Engineer: A lysine stands out in this site, reaching from a target helix to meet both an aspartate and a tyrosine of a 70-residue minibinder. The target is a bacterial putative restriction endonuclease domain-containing protein.

Its sequence is: MGLAEFERKKEEKINGVIYDMSPAPSYQHGIINSNIHTAIKQGLKGSICIVSIENLDFRYHPEVSDDYVCPDVMVLCDRKHLKGGTYSGVPGFVLETLSPSSAKRDRTEKKDIYEAAGVEEYWIVSPQGAVEIYYLKNGKYVLEHSYILQSDREEEDYNADTLIRLKGFPHITMTLSEIFEGTE

The starting binder is: SPAERAAELDAQRRAEDERIADEVAGGDLYSPEGRRKLRQAIGRMAELYHAVLDARDAALADEAERRRRQ

Structure prediction before any mutation:
Amino acid sequence: MGLAEFERKKEEKINGVIYDMSPAPSYQHGIINSNIHTAIKQGLKGSICIVSIENLDFRYHPEVSDDYVCPDVMVLCDRKHLKGGTYSGVPGFVLETLSPSSAKRDRTEKKDIYEAAGVEEYWIVSPQGAVEIYYLKNGKYVLEHSYILQSDREEEDYNADTLIRLKGFPHITMTLSEIFEGTE
Amino acid sequence: SPAERAAELDAQRRAEDERIADEVAGGDLYSPEGRRKLRQAIGRMAELYHAVLDARDAALADEAERRRRQ
């Protein structure tokens, strides 16, 4: 099969209930996902770990259900659990960029899913400029870092040059300005 | 009881999480006042996450102690 594309509607299945992404996210959502994905991909050069964007299902209970979520970005290192369009290992990093249709789930059901699955680092990013970084400590998330972008150099709370580092891949860094680049 | 305390703190944390979600989605992130208020709210939420972790650990220790008495 050549380059024939099969357009796939992004869907998630949680406790047997199917959710879709209607309405579609804003343009900032895709730009932020692309910025973060790019920074991570560059830092994974030569690694057995890869980073996905918007197109790979995470099966978080593969032994007991066919439930799945589709993280905006995830880092996965256990290639034997990568099959077709699904990953049944545990990602080391997950990003969800908020949209009106998914924001509540990202903060509730999906956060609980990632916590229970053992995802060590979970980012929630608001297109309006907020970043929340959760670390898994003894099986429970804590909100370890949070930022609200201030890109005006004249403001006392200017922070666009703040360097953010992935916990499990500490050589991977990006600034707040890099995360939100292009979202004006 | 330790379990009741953990449940109380988790409910407070979830309520604060929901409040922050609303402020981030519709709040004024472009004014210094709006940013200051949101930073304070997120700071309180972060403290609640740590308090929930501590309360959960206390409840687990209490349960383990009760099981040793069987």
């Amino acid at each position: 099969m050549g380059l024939a594309e099969f357009e796939r509607k992004k869907e998630e299945k949680i406790n047997g209930v199917i959710y879709d992404m209607s309405p579609a996210p804003s343009y900032q959502h895709g730009i932020i996902n692309s910025n973060i994905h790019t920074a991570i991909k560059q830092g994974l050069k030569g690694s057995i770990c890869i980073v996905s964007i918007e197109n790979l299902d995470f099966r978080y209970h593969p032994e007991v259900s066919d439930d799945y979520v589709c993280p905006d970005v995830m880092v996965l290192c256990d290639r034997k659990h990568l099959k077709g369009g699904t990953y049944s290992g545990v990602p080391g990093f997950v990003l969800e960029t908020l949209s009106p249709s998914s924001a509540k789930r990202d903060r509730t059901e999906k956060k609980d899913i990632y916590e229970a699955a053992g995802v060590e680092e979970y980012w929630i990013v608001s297109p309006q400029g907020a970043v929340e970084i959760y670390y898994l400590k003894n099986g429970k998330y804590v909100l370890e870092h949070s930022y609200i972008l201030q890109s005006d150099r004249e403001e006392e709370d200017y922070n666009a040059d703040t360097l953010i580092r992935l916990k499990g891949f500490p050589h991977i860094t990006m600034t707040l300005s890099e995360i939100f680049e292009g979202t004006e | 009881s330790p379990a009741e305390r953990a449940a109380e703190l988790d409910a407070q944390r979830r309520a604060e999480d929901e409040r922050i979600a609303d402020e981030v989605a519709g709040g004024d992130l472009y004014s210094p006042e709006g940013r200051r208020k949101l930073r304070q709210a997120i700071g309180r939420m972060a403290e609640l996450y740590h308090a929930v972790l501590d309360a959960r650990d206390a409840a687990l220790a209490d349960e383990a102690e009760r099981r040793r008495r069987q």

Analyst: That is the target's Lys111. Every structure and binding effect we discuss is computed, not measured. On the binder's first helix, Asp17 forms salt bridges with the target's Arg107 and Lys111. On its second, Tyr49 hydrogen-bonds to Lys111 and rests against the target's strand residues Tyr134, Val142 and Leu143.

Engineer: Taking that binder as the working design, what does p.Arg56Ile do?

Analyst: The mutant is predicted to bind about as tightly. Isoleucine gives up a hydrogen bond to the backbone of the target's Asn138 but still lies against Lys140. New packing by the first helix may compensate. Arg56 stays.

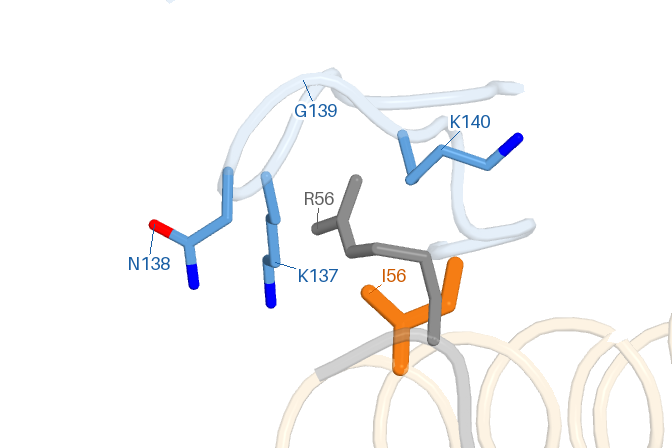
The p.Arg56Ile site, with the old side chain gray, the new one orange, and target residues Lys137, Asn138, Gly139 and Lys140 blue. Throughout, dashed lines are the polar contacts of just the one model drawn; the description keeps to bonds found in a majority of the models.

Engineer: And p.Arg35Met, early in the second helix?

Analyst: Predicted binding is essentially unchanged. The side chain moves from the target's Ile148 to Gln128, and the binder's Arg39 loses its salt bridge to Asp157. The mutation is not kept.

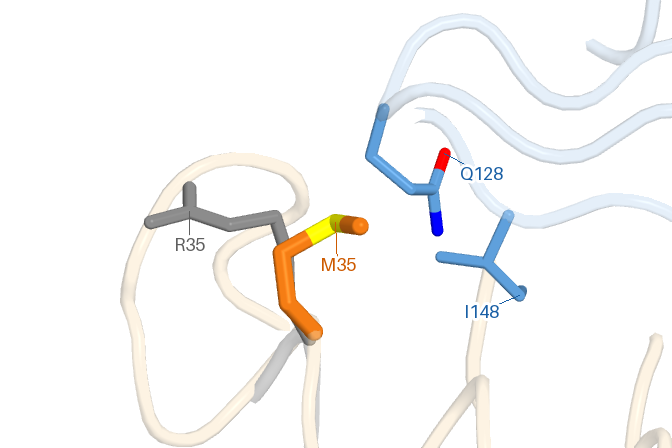
The p.Arg35Met site with target Gln128 and Ile148, the old binder overlaid on the new pose.

Engineer: What about p.Ala46Thr, midway along that helix?

Analyst: It makes little difference to predicted binding. Alanine sits against the target's Leu143, while the larger, more polar threonine only grazes Leu143 and Ser146. Alanine remains.

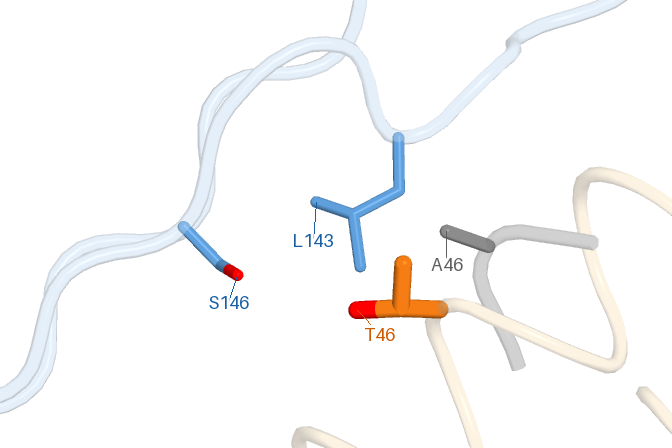
The p.Ala46Thr site with target Leu143 and Ser146.

Engineer: How does p.Asp17Leu fare?

Analyst: It is predicted to bind far more weakly. Leucine cannot replace the salt bridges to the target's Arg107 and Lys111, and no reliable bound arrangement emerges. That positive patch probably needs an acidic partner.

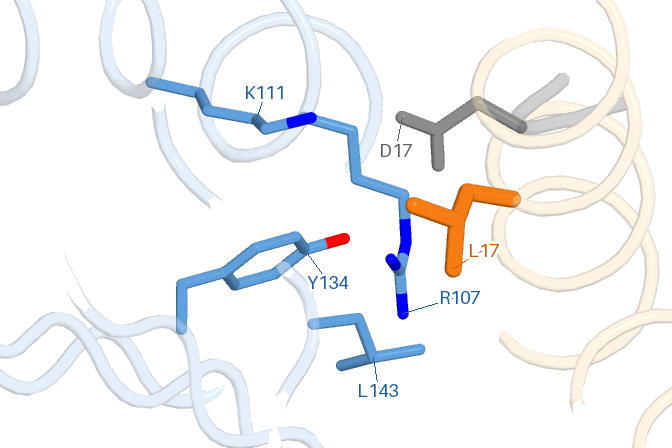
The p.Asp17Leu site with target Arg107, Lys111, Tyr134 and Leu143.

Engineer: And p.Leu38Lys, in the second helix?

Analyst: Much weaker binding is predicted. Leucine brushes the target's Ile148, whereas the lysine mutant cannot be placed with confidence. A charge may be costly beside that hydrophobic side chain.

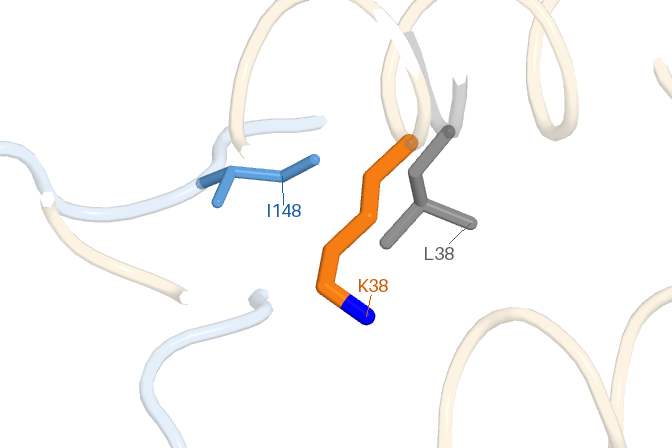
The p.Leu38Lys mutant overlaid on the earlier pose, with target Ile148.

Engineer: What happens with p.Met45Arg, further along?

Analyst: This mutant is also expected to bind far more weakly. Methionine lightly touches the target's Glu132, Tyr134 and Leu143; with arginine, the binder's placement is uncertain. Despite the glutamate, this spot may be too nonpolar for a charge.

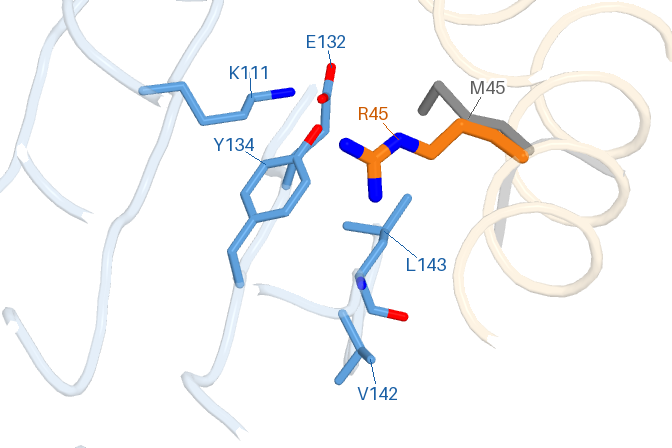
The p.Met45Arg mutant overlaid on the earlier pose, with target Lys111, Glu132, Tyr134, Val142 and Leu143.

Engineer: And p.Ala6Phe, early in the first helix?

Analyst: It is predicted to bind more tightly and becomes the working design. Alanine has no steady target contact, while phenylalanine just reaches the target's Lys140. The ring may cover the lysine's hydrocarbon stem, though so light a touch explains little.

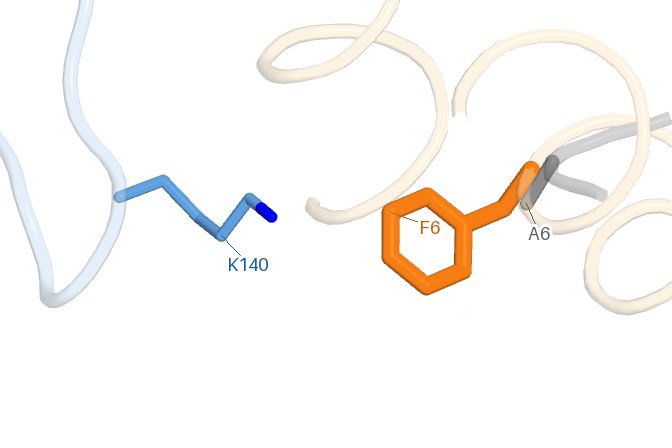
The p.Ala6Phe site with target Lys140.

Engineer: What does p.Tyr49Arg do?

Analyst: Predicted binding becomes far weaker. In the working design, tyrosine hydrogen-bonds to the target's Lys111 and nestles against Tyr134, Tyr141 and Val142. Arginine yields no convincing complex, plausibly because it removes the ring and brings positive charge toward Lys111.

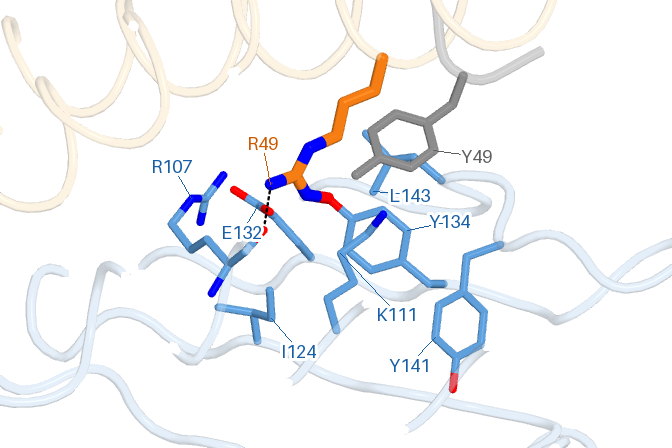
The p.Tyr49Arg site with target residues including Lys111, Tyr134 and Tyr141.

Engineer: And p.Leu53Ser, one turn on?

Analyst: The mutant is predicted to bind more weakly. Leucine lies against the target's Lys140 and Val142, but serine only skims Val142, and the binder's Ala46 loses its packing with Leu143. New first-helix contacts with the target's Arg107 apparently cannot repay the lost hydrophobic cover.

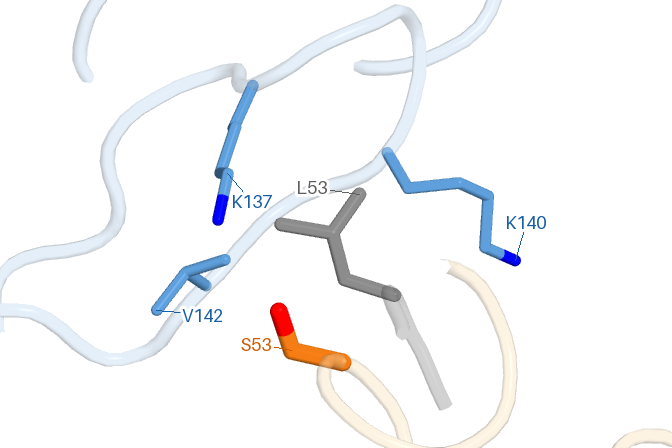
The p.Leu53Ser site with target Lys137, Lys140 and Val142.

Engineer: How about p.Arg13Gly, in the first helix?

Analyst: It is expected to bind much more weakly, with no dependable pose. Arginine sits near the target's like-charged Lys140, so the contacts do not explain the loss. Glycine's flexibility may destabilize the helix.

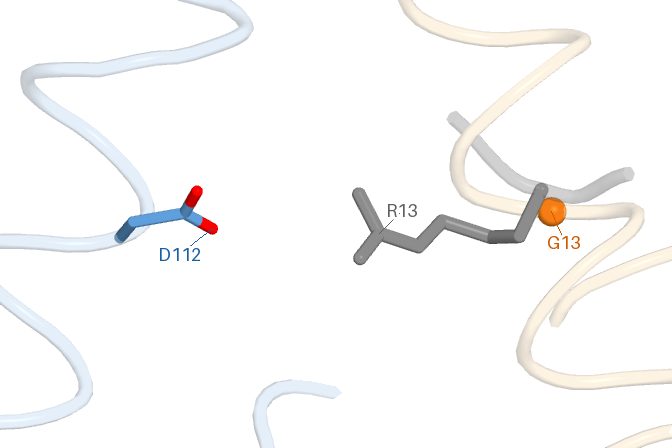
The p.Arg13Gly site with target Asp112.

Engineer: And p.Ala21Leu, on the same helix?

Analyst: The prediction is far weaker binding. Alanine just meets the target's Arg107, and the leucine mutant has no well-defined placement. There may be room for only a small side chain against that target helix.

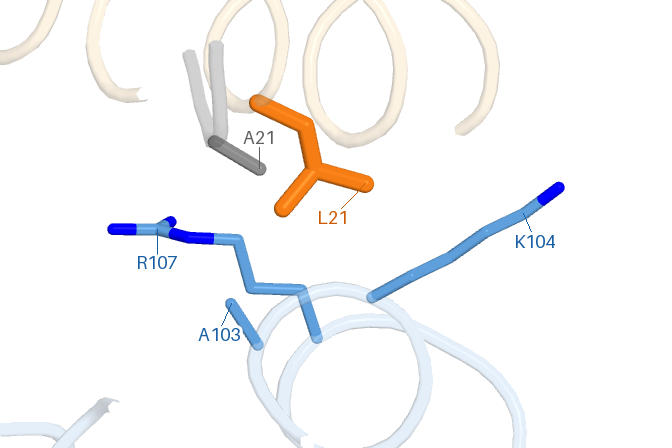
The p.Ala21Leu site with target Ala103, Lys104 and Arg107.

Engineer: What of p.Tyr30Lys, in the connecting loop?

Analyst: This mutant is predicted to bind more tightly, so the mutation joins p.Ala6Phe in the working design. Neither side chain contacts the target steadily. The binder's Arg39 gains packing against the target's Asp157, but the cause of the improvement is unclear.

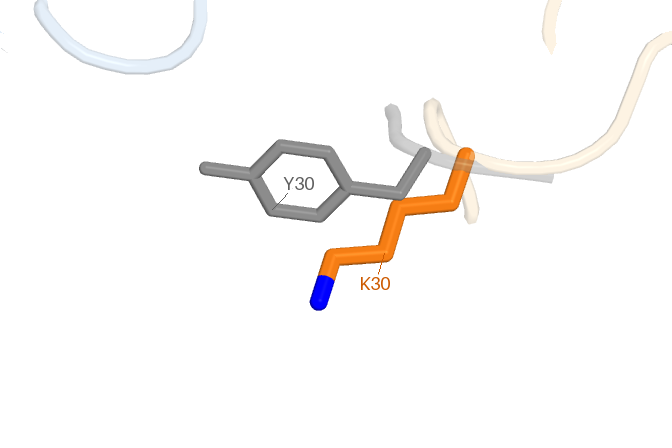
The p.Tyr30Lys site, with no target residue close enough to draw.

Engineer: And p.Ile42Trp, in the second helix?

Analyst: It is predicted to bind far more weakly. Isoleucine grazes the target's Leu143, Ser146 and Ile148; tryptophan presses on those plus Ala130, Glu132 and Tyr147. The binder's Arg35 trades its salt bridge with Glu155 for a backbone hydrogen bond, while its Ala21 and Arg39 lose packing. The bulky ring seems to disturb the surrounding fit.

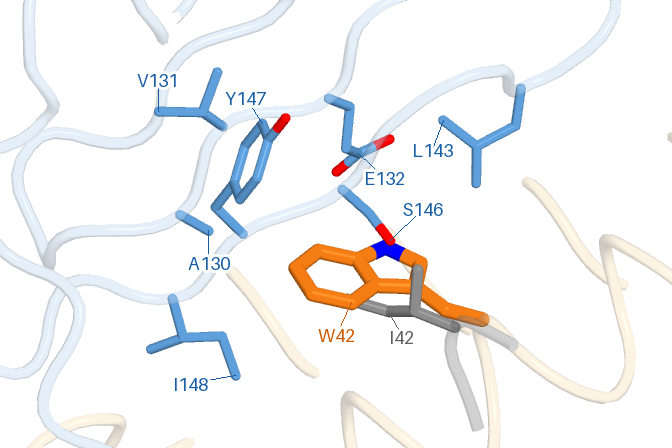
The p.Ile42Trp site with target residues including Ala130, Glu132, Leu143, Ser146, Tyr147 and Ile148.

Engineer: What does p.Val52Trp do, later in that helix?

Analyst: Modelled binding is much weaker. A light touch on the target's Lys140 becomes one on Tyr141, and the binder shifts. Its Glu18 gains a salt bridge to Lys104, but its Arg14 and Asp17 lose theirs to Asp112 and Lys111, respectively. Bulk here probably displaces the other helix too.

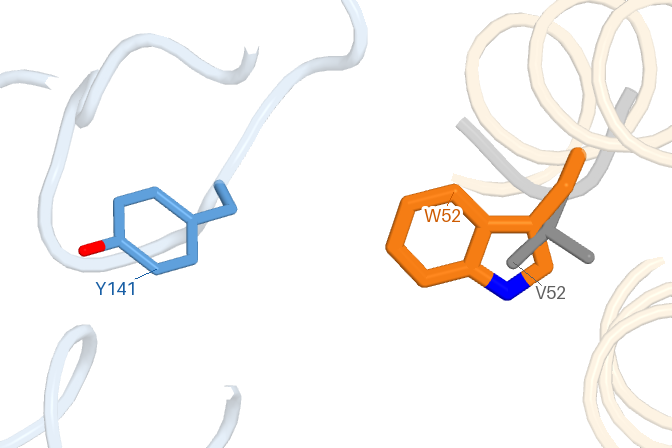
The p.Val52Trp site with target Tyr141, the old binder overlaid on the new pose.

Engineer: And p.Val24Tyr, late in the first helix?

Analyst: It is expected to bind more weakly. Valine rests on the target's Ala130; tyrosine also reaches Leu98, Arg107 and Ser126, hydrogen-bonding to Arg107 and Glu132. However, the binder's Arg35, Arg39 and Leu53 lose contacts, which may outweigh the gains here and at its Arg56.

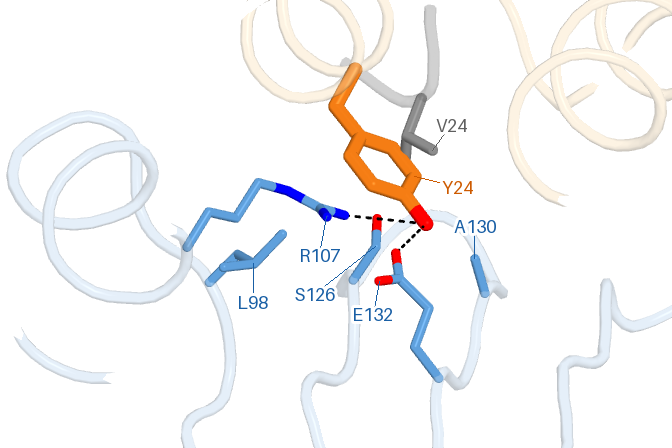
The p.Val24Tyr site with target Leu98, Arg107, Ser126, Ala130 and Glu132.

Engineer: How does p.Leu38Phe fare?

Analyst: Tighter binding is predicted, and the mutation is kept. In the working design, leucine lies against the target's Ile148; phenylalanine holds that contact and extends to Ala130 and Glu132. Elsewhere, the binder's Arg13 replaces Arg14 as the partner of Asp112, and its Arg35 and Arg39 lose contacts. Given the lysine result, this position appears to favor a broad hydrophobic side chain.

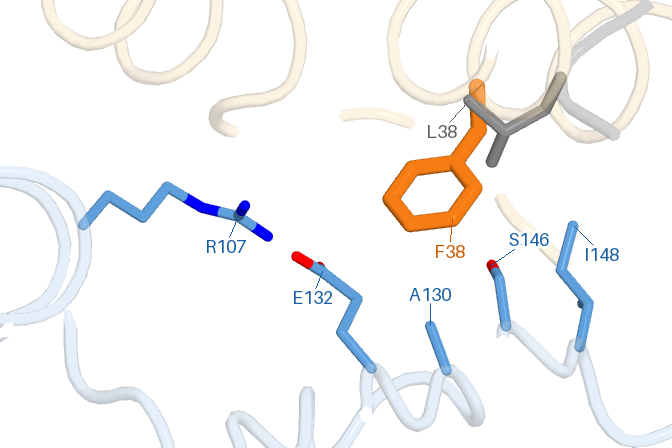
The p.Leu38Phe site with target Arg107, Ala130, Glu132, Ser146 and Ile148.

Engineer: Which design comes out best overall?

Analyst: The one combining p.Ala6Phe, p.Tyr30Lys and p.Leu38Phe. It is predicted to bind far more tightly than the start, with a confidently modelled interface.

Its sequence is: SPAERFAELDAQRRAEDERIADEVAGGDLKSPEGRRKFRQAIGRMAELYHAVLDARDAALADEAERRRRQ

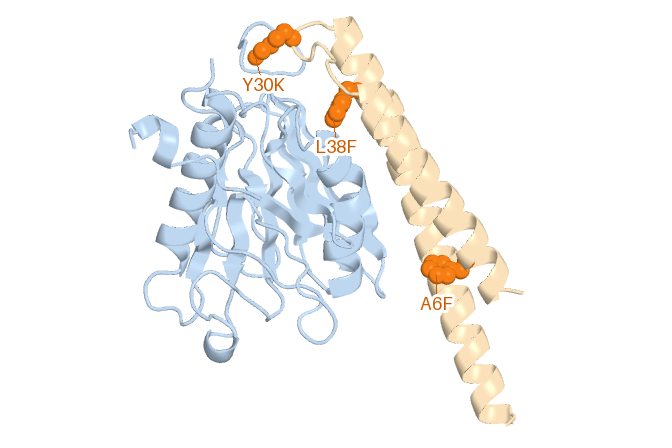
The final complex, with the target pale blue, the binder pale orange and side chains that differ from the start as orange spheres.

Engineer: So what does this target want from a binder?

Analyst: The predictions favor acidic side chains facing the target's helix: the binder's Asp17 pairs with Lys111, and its Glu18 and Asp22 with Lys104. Across the target's strands, they favor hydrophobic cover from the binder's Phe38, Met45 and Leu53, with Tyr49 supplying both a ring and a hydrogen bond. They also favor the binder's Phe6 beside Lys140, and its Lys30, which pairs with the target's Glu184 in the final model.

They disfavor positive charge at binder positions 38, 45 and 49, leucine at 17, glycine at 13, serine at 53, and the bulkier replacements tried at 21, 24, 42 and 52. Extra contact seems to help only where the rest of the interface can accommodate it.